# A nanobody against a bacterial OB-fold protein

Target, a bacterial OB-fold domain-containing protein: MAKESVLTTDQGGFDGPKENDTLNTVEDVMNAEWLTDGMTVTIIGHITVSLGNEQYTFADDTGSMTIKIGPYVWDEQKVTPKDKVQIVGKIAKNDSSSAVIADSLKILSK

Starting nanobody: QLQLVESGGGLVQAGGSLRLSCTASGRPFRWGWFRQGPGKEREFVALILYISGETYYADSVKGRFTISRDNAKNTLYLQMNSLKSEDTAVYYCAAQTRNPVTRRSYTYWGKGTRVTVSS

Computed backbone of the complex, before any changes:
Amino acid sequence: MAKESVLTTDQGGFDGPKENDTLNTVEDVMNAEWLTDGMTVTIIGHITVSLGNEQYTFADDTGSMTIKIGPYVWDEQKVTPKDKVQIVGKIAKNDSSSAVIADSLKILSK
Amino acid sequence: QLQLVESGGGLVQAGGSLRLSCTASGRPFRWGWFRQGPGKEREFVALILYISGETYYADSVKGRFTISRDNAKNTLYLQMNSLKSEDTAVYYCAAQTRNPVTRRSYTYWGKGTRVTVSS
């Protein structure tokens, strides 16, 4: 049952990506000068290799990096390296680098 | 090309206040303030996200500095209160744009404005 409120609240019509100033590339994360600890980021790309200890290689058009994805973040989703995913997470800084700790994961296309 | 023009630097006594301004020639998706003290590396001060308006501060300035913007004037501000001698630095306005197709980010820097805090 589609509620009428869903149709009336979406009068602008476009159901695609919104402009998002939290969207970052791998290159942005690795050049951490602009990113602060705890800052929310959105990354879009592919999870390519499991590294153990909840760590994975994440890649987009600008490079690759290690990210942390806890078991609850997968939310029973089966993800392969061919799947394009959106990950929302937080910057975790240490002395020499930035990392992304995933909060949520969404498959965008297979 | 994004152009950034800072103003508002100067000499101020410890405990005083100063407001820095930065006018941008375009619409950044991030803009903020960095500073470089004598003999030190450049460090992050404050940042505002253009669309969401979320703000972030270095721990050393939290509660004393406030970043804000005036969209009609395309101008970024840094209100600096309770100034200390360690705040003495050249303050740089900086901004990022993003190519929406390639998703690459580009960073632009102002020339800087000097702030000197005297005892």

The site on the target combines an acidic loop around E19 and D21, the helical residues E27 and D28, and a largely nonpolar patch formed by W34, T36 and M39. Numbering is sequential along each chain and follows no antibody scheme. All structures and binding outcomes here are computed predictions, and none comes from an assay.

Each variant is built on the current lead, initially the starting nanobody, and compared with it. Changed positions always belong to the binder.

## The D21 loop and the W34 patch

The first variant changes I to A at position 51, where isoleucine rests against target E19 and D21 and shares a backbone hydrogen bond with D21. The modelled interaction stays about the same, and the lead is unchanged. Alanine keeps these contacts, suggesting that the larger side chain adds little.

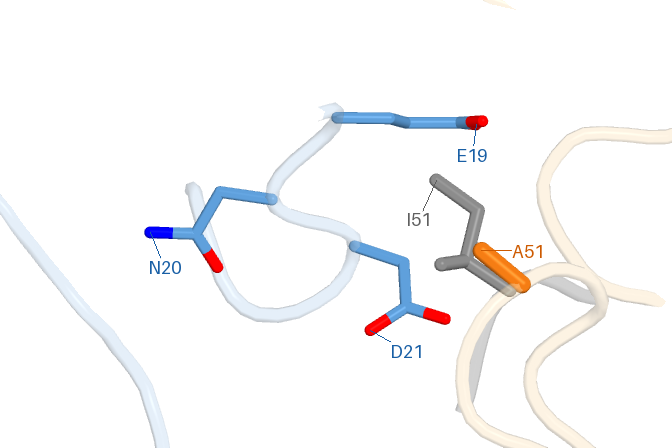
I to A at position 51, with the old side chain gray, the new one orange and target E19, N20 and D21 blue. The close-ups each come from a single predicted structure, whose polar contacts are dashed; the text follows the consensus of the predictions, so the two can differ.

Next come F to H at position 29, which lies against target D21, and W to Y at position 31, which grazes target W34. The calculation has no clear preference, so neither is kept. Both new rings make only faint contact, apparently at little cost.

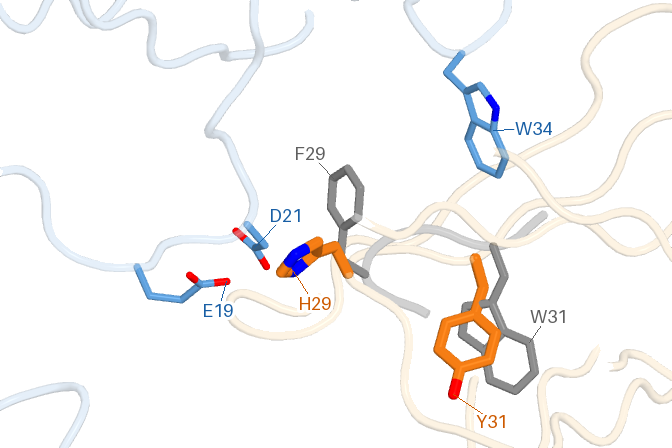
F to H at position 29 and W to Y at position 31, with target E19, D21 and W34.

A to I at position 94 is paired with T to D at position 107. Both old residues touch target W34, and the threonine also hydrogen-bonds to it. The calculation disfavors the pair and yields no reliable pose. Crowding by isoleucine or a charge beside the indole could be responsible.

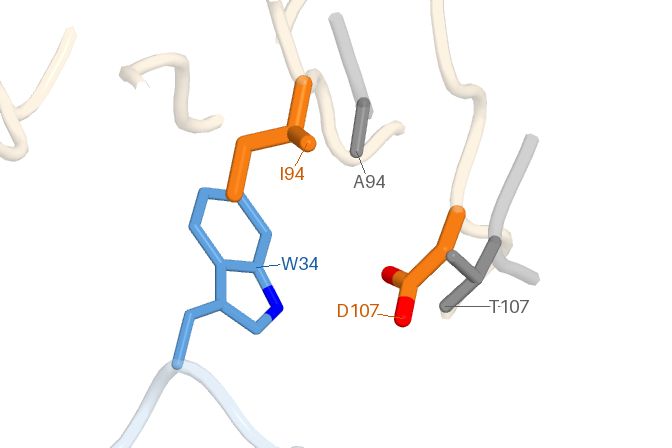
A to I at position 94 and T to D at position 107, around target W34.

Q to P at position 96 replaces another residue lying against target W34. The modelled interaction gets weaker, with no dependable placement of the binder. Proline may sacrifice that packing or distort the backbone.

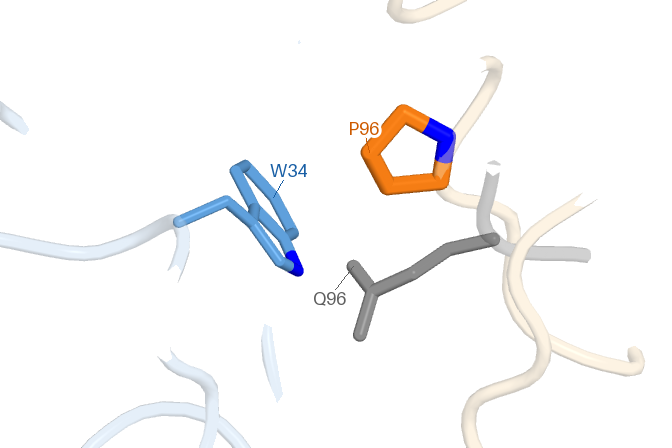
Q to P at position 96, beside target W34.

Another variant combines I to E at position 51, against target E19 and D21, with E to I at position 54, which has no lasting contact. The modelled interaction gets stronger, and this becomes the current lead. Binder E51 keeps the backbone bond but loses the packing, while I54 brushes target T22. Elsewhere, binder F29 reaches target E19, binder L49 reaches target T22, and binder R104 bonds to the backbone of target T62. The gain may reflect a resettled interface, and neither change can be credited alone.

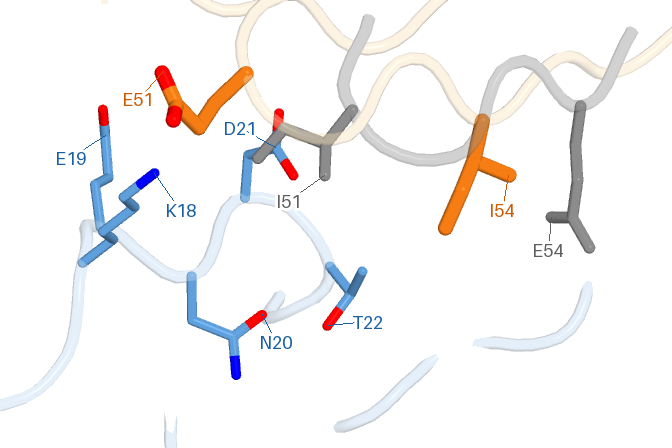
I to E at position 51 and E to I at position 54, along target K18 to T22.

F to Y at position 29, E to D at position 51 and T to G at position 97 are tried together. The phenylalanine touches target E19 and D21, the glutamate has its backbone bond to D21, and the threonine has no stable partner. This variant is heavily disfavored by the calculation. The tyrosine adds a bond to the backbone of target L23, but the aspartate sits close to target D21, and binder Y50 loses its backbone bond there. Repulsion between the carboxylates is a plausible cause, though glycine may also loosen its loop.

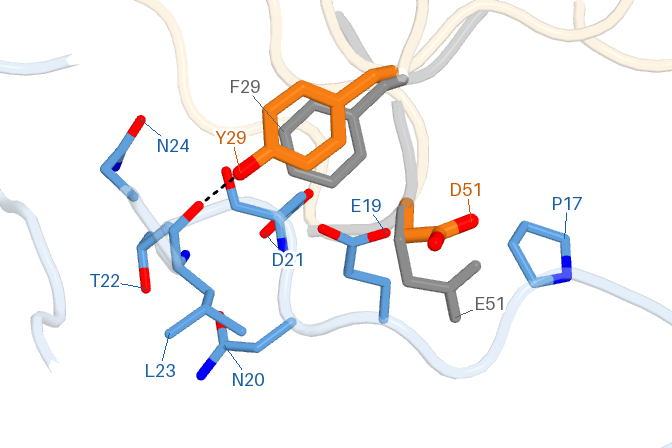
F to Y at position 29 and E to D at position 51 near target E19 to N24, with the old binder laid onto the new pose.

## The acidic helix and its neighbors

A to V at position 94 comes with R to N at position 98 and T to S at position 102. The alanine touches target W34, the arginine pairs with target D28 and bonds to the L23 backbone, and the threonine grazes target T62. The modelled interaction gets much weaker, and no trustworthy pose emerges. Losing the salt bridge is one likely contributor.

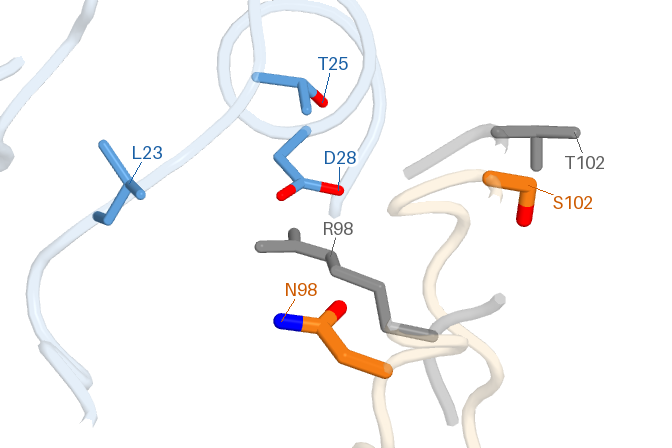
R to N at position 98 and T to S at position 102, with target L23, T25 and D28.

L to F at position 49 enlarges a side chain resting on target D21 and T22. The calculation strongly disfavors it. The ring keeps both partners, but binder F29 leaves target E19, and binder Y50 and R104 lose their bonds to target D21 and T62, respectively. In this background, the bulk seems to displace other contacts.

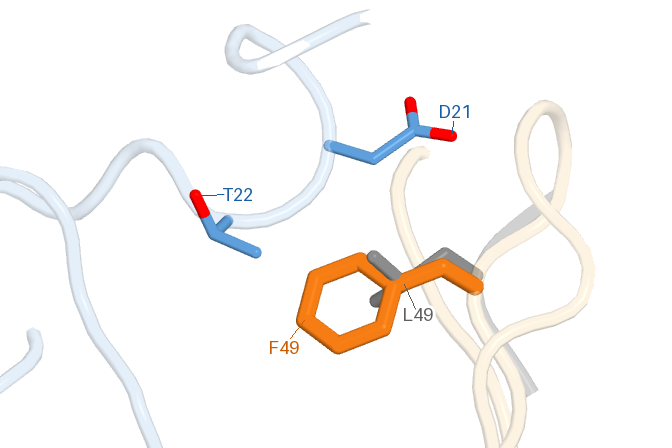
L to F at position 49, beside target D21 and T22.

E to R at position 51, backbone-bonded to target D21, is combined with R to S at position 98, the partner of target L23 and D28. A far weaker modelled interaction follows, with the pose uncertain. Again the lost salt bridge is a suspect, although the charge reversal at position 51 may share the blame.

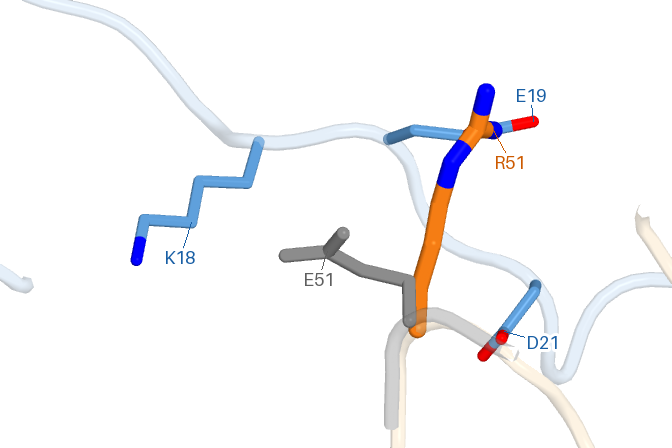
E to R at position 51 near target K18, E19 and D21, with the variant laid onto the earlier design's pose.

The next variant carries A to I at position 95, Q to L at position 96 and R to T at position 98. The alanine grazes target W34, the glutamine lies against it, and the arginine holds target L23 and D28. The combination is disfavored by the calculation. Leucine still meets W34, but isoleucine and threonine find no steady partner, and binder F34 and A94 slip off that ring. Both the lost charge pair and the shifted packing may matter.

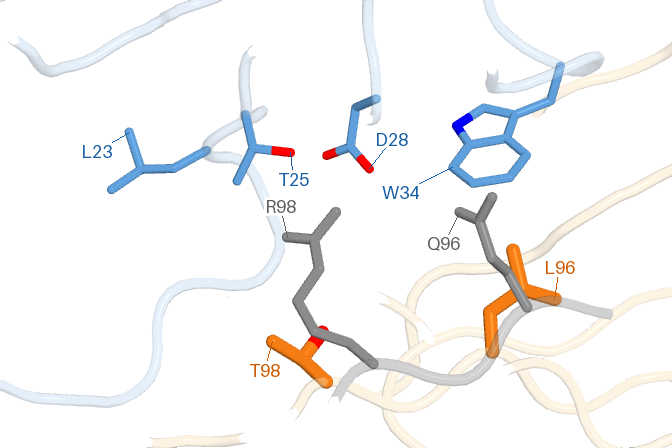
Q to L at position 96 and R to T at position 98, with target L23, T25, D28 and W34.

S to R at position 105 replaces a serine that hydrogen-bonds to target D28 and has a backbone bond with target E27. The modelled interaction weakens sharply, leaving no reliable pose. Although its charge complements the helix, arginine probably cannot fit where serine does.

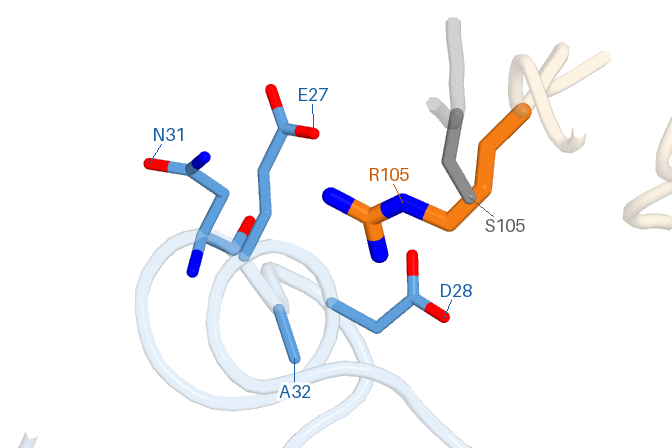
S to R at position 105, with target E27, D28, N31 and A32.

R to Y at position 30, salt-bridged to target D28 in the current lead, accompanies L to V at position 49, against target D21 and T22. The calculation disfavors this by a wide margin and cannot place the binder with confidence. Tyrosine lacks the charge and valine has less reach, and either could explain the result.

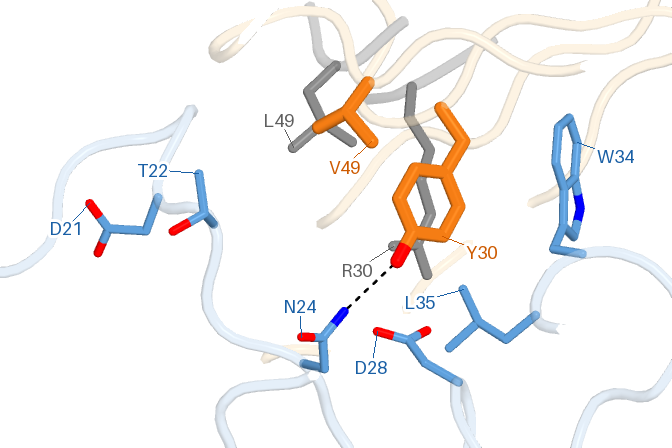
R to Y at position 30 and L to V at position 49, with target residues including D21, T22, D28 and W34.

Q to F at position 96, beside target W34, is tried with R to N at position 104, which pairs with target E27 and both touches and hydrogen-bonds to target T62. The modelled interaction is much weaker, and the pose is unresolved. Short, neutral asparagine is unlikely to span those partners, and the new ring may add crowding.

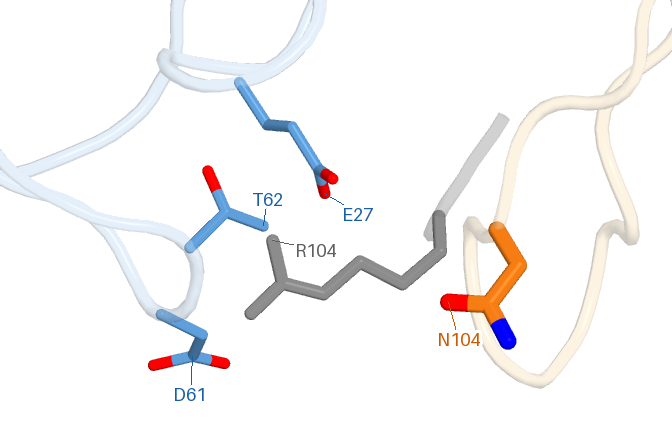
R to N at position 104, with target E27, D61 and T62.

## Across the site, from D21 to W34

One variant changes L to R at position 49, Y to R at position 50 and E to I at position 51. The leucine touches target D21 and T22, and the other two have backbone bonds to D21. It is strongly disfavored by the calculation. With no dependable pose the cause is unclear, but added positive charge may be a poor substitute for a close fit along this loop.

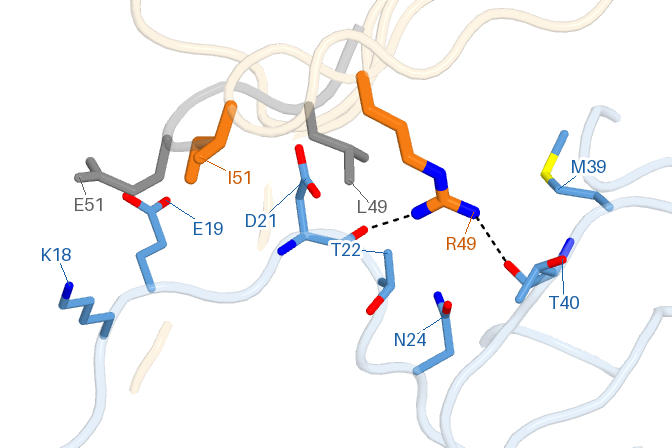
L to R at position 49 and E to I at position 51, with target residues including K18, D21, T22 and M39.

L to F at position 49 returns, with Q to K at position 96 and Y to K at position 106. The leucine touches target D21 and T22, the glutamine touches target W34, and the tyrosine has no steady contact. The calculation favors this variant, which becomes the current lead. Binder F49 keeps leucine's partners, and binder K96 stays against W34 while adding a salt bridge to target D28. Binder K106 finds no lasting partner. Binder R30 gains bonds to the backbone of target D21 and L23, while binder R98 loses its bond to L23. Since phenylalanine alone is strongly disfavored, one or both lysines probably make the difference, perhaps by complementing the acidic surface.

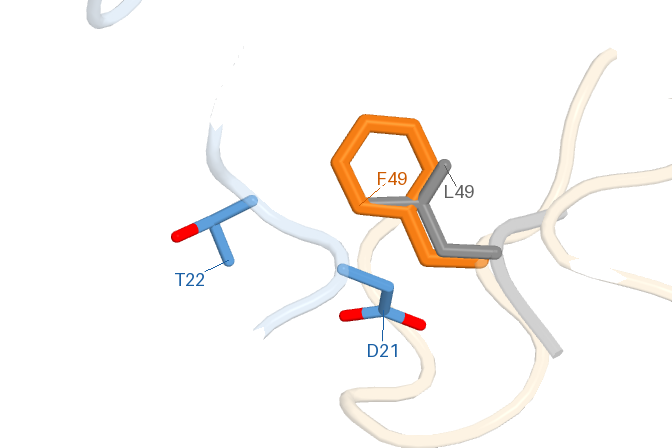
L to F at position 49, with target D21 and T22.

W to L at position 31, which grazes target W34, is paired with R to P at position 104, which bridges target E27 and T62. The modelled interaction gets far weaker, and no reliable pose remains. Proline cannot form the salt bridge and may bend the loop, while losing tryptophan could disturb the binder's own packing.

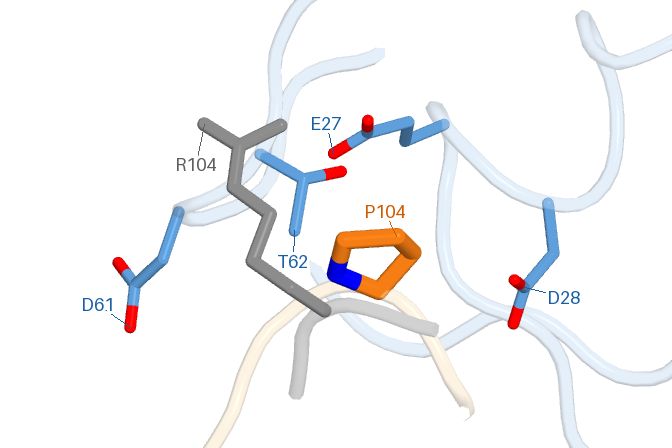
R to P at position 104, with target E27, D28, D61 and T62.

T to D at position 107 is now tried alone, replacing the threonine that touches and hydrogen-bonds to target W34. The modelled interaction gets stronger, and the change is kept. Aspartate preserves those contacts and adds a hydrogen bond to target N31, which may outweigh the loss of the bridge between binder K96 and target D28. This casts suspicion on isoleucine at position 94 in the earlier pairing, although the background also differs.

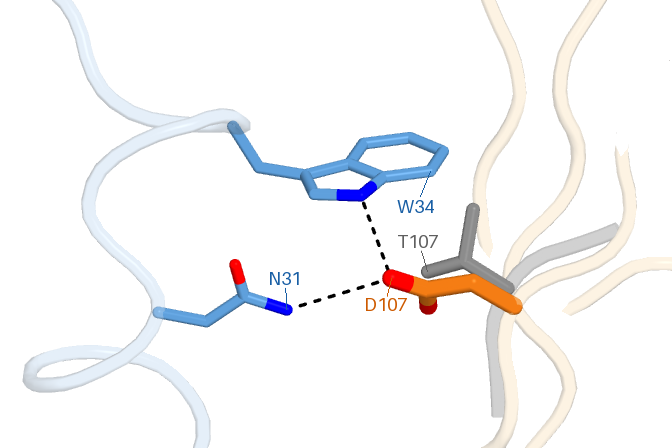
T to D at position 107, with target N31 and W34.

## The whole interface

The best design overall: QLQLVESGGGLVQAGGSLRLSCTASGRPFRWGWFRQGPGKEREFVALIFYESGITYYADSVKGRFTISRDNAKNTLYLQMNSLKSEDTAVYYCAAKTRNPVTRRSKDYWGKGTRVTVSS

It carries F49, E51, I54, K96, K106 and D107, and its modelled interaction is much stronger than that of the starting nanobody. Its confidently predicted interface also includes salt bridges from binder E51 to target K18 and from binder R103 to target D60 and D61.

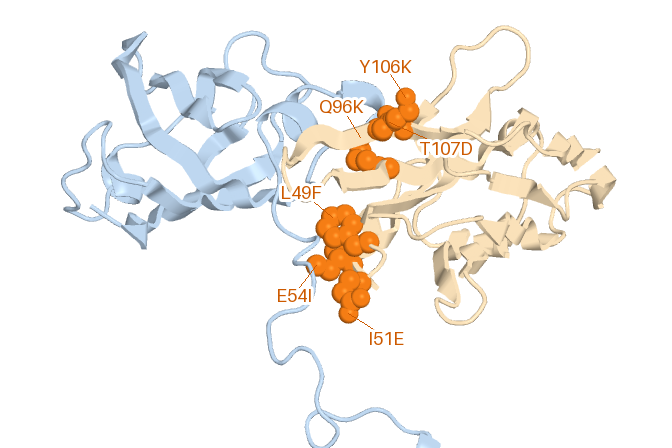
The final complex, with the target pale blue, the binder pale orange and side chains that differ from the start as orange spheres.

The predictions favor long, positive side chains placed against the target's acids: binder R98 at D28, R104 at E27 and, though never varied, R27 at E19 and R42 at E33. Around target W34, they favor a pocket that includes binder F34, L47, a small A94 and K96, with aspartate at position 107 accepting hydrogen bonds. Along the target's D21 loop, they favor backbone bonds at binder positions 50 to 52, flanked by nonpolar side chains at 29 and 49, with the preferred size at 49 depending on the other changes.

The calculations argue against proline at binder position 96, a bulky arginine at 105 and, less certainly, aspartate at 51. Every variant that removes binder R30, R98 or R104 is disfavored, so these arginines are best retained, though none is tested alone.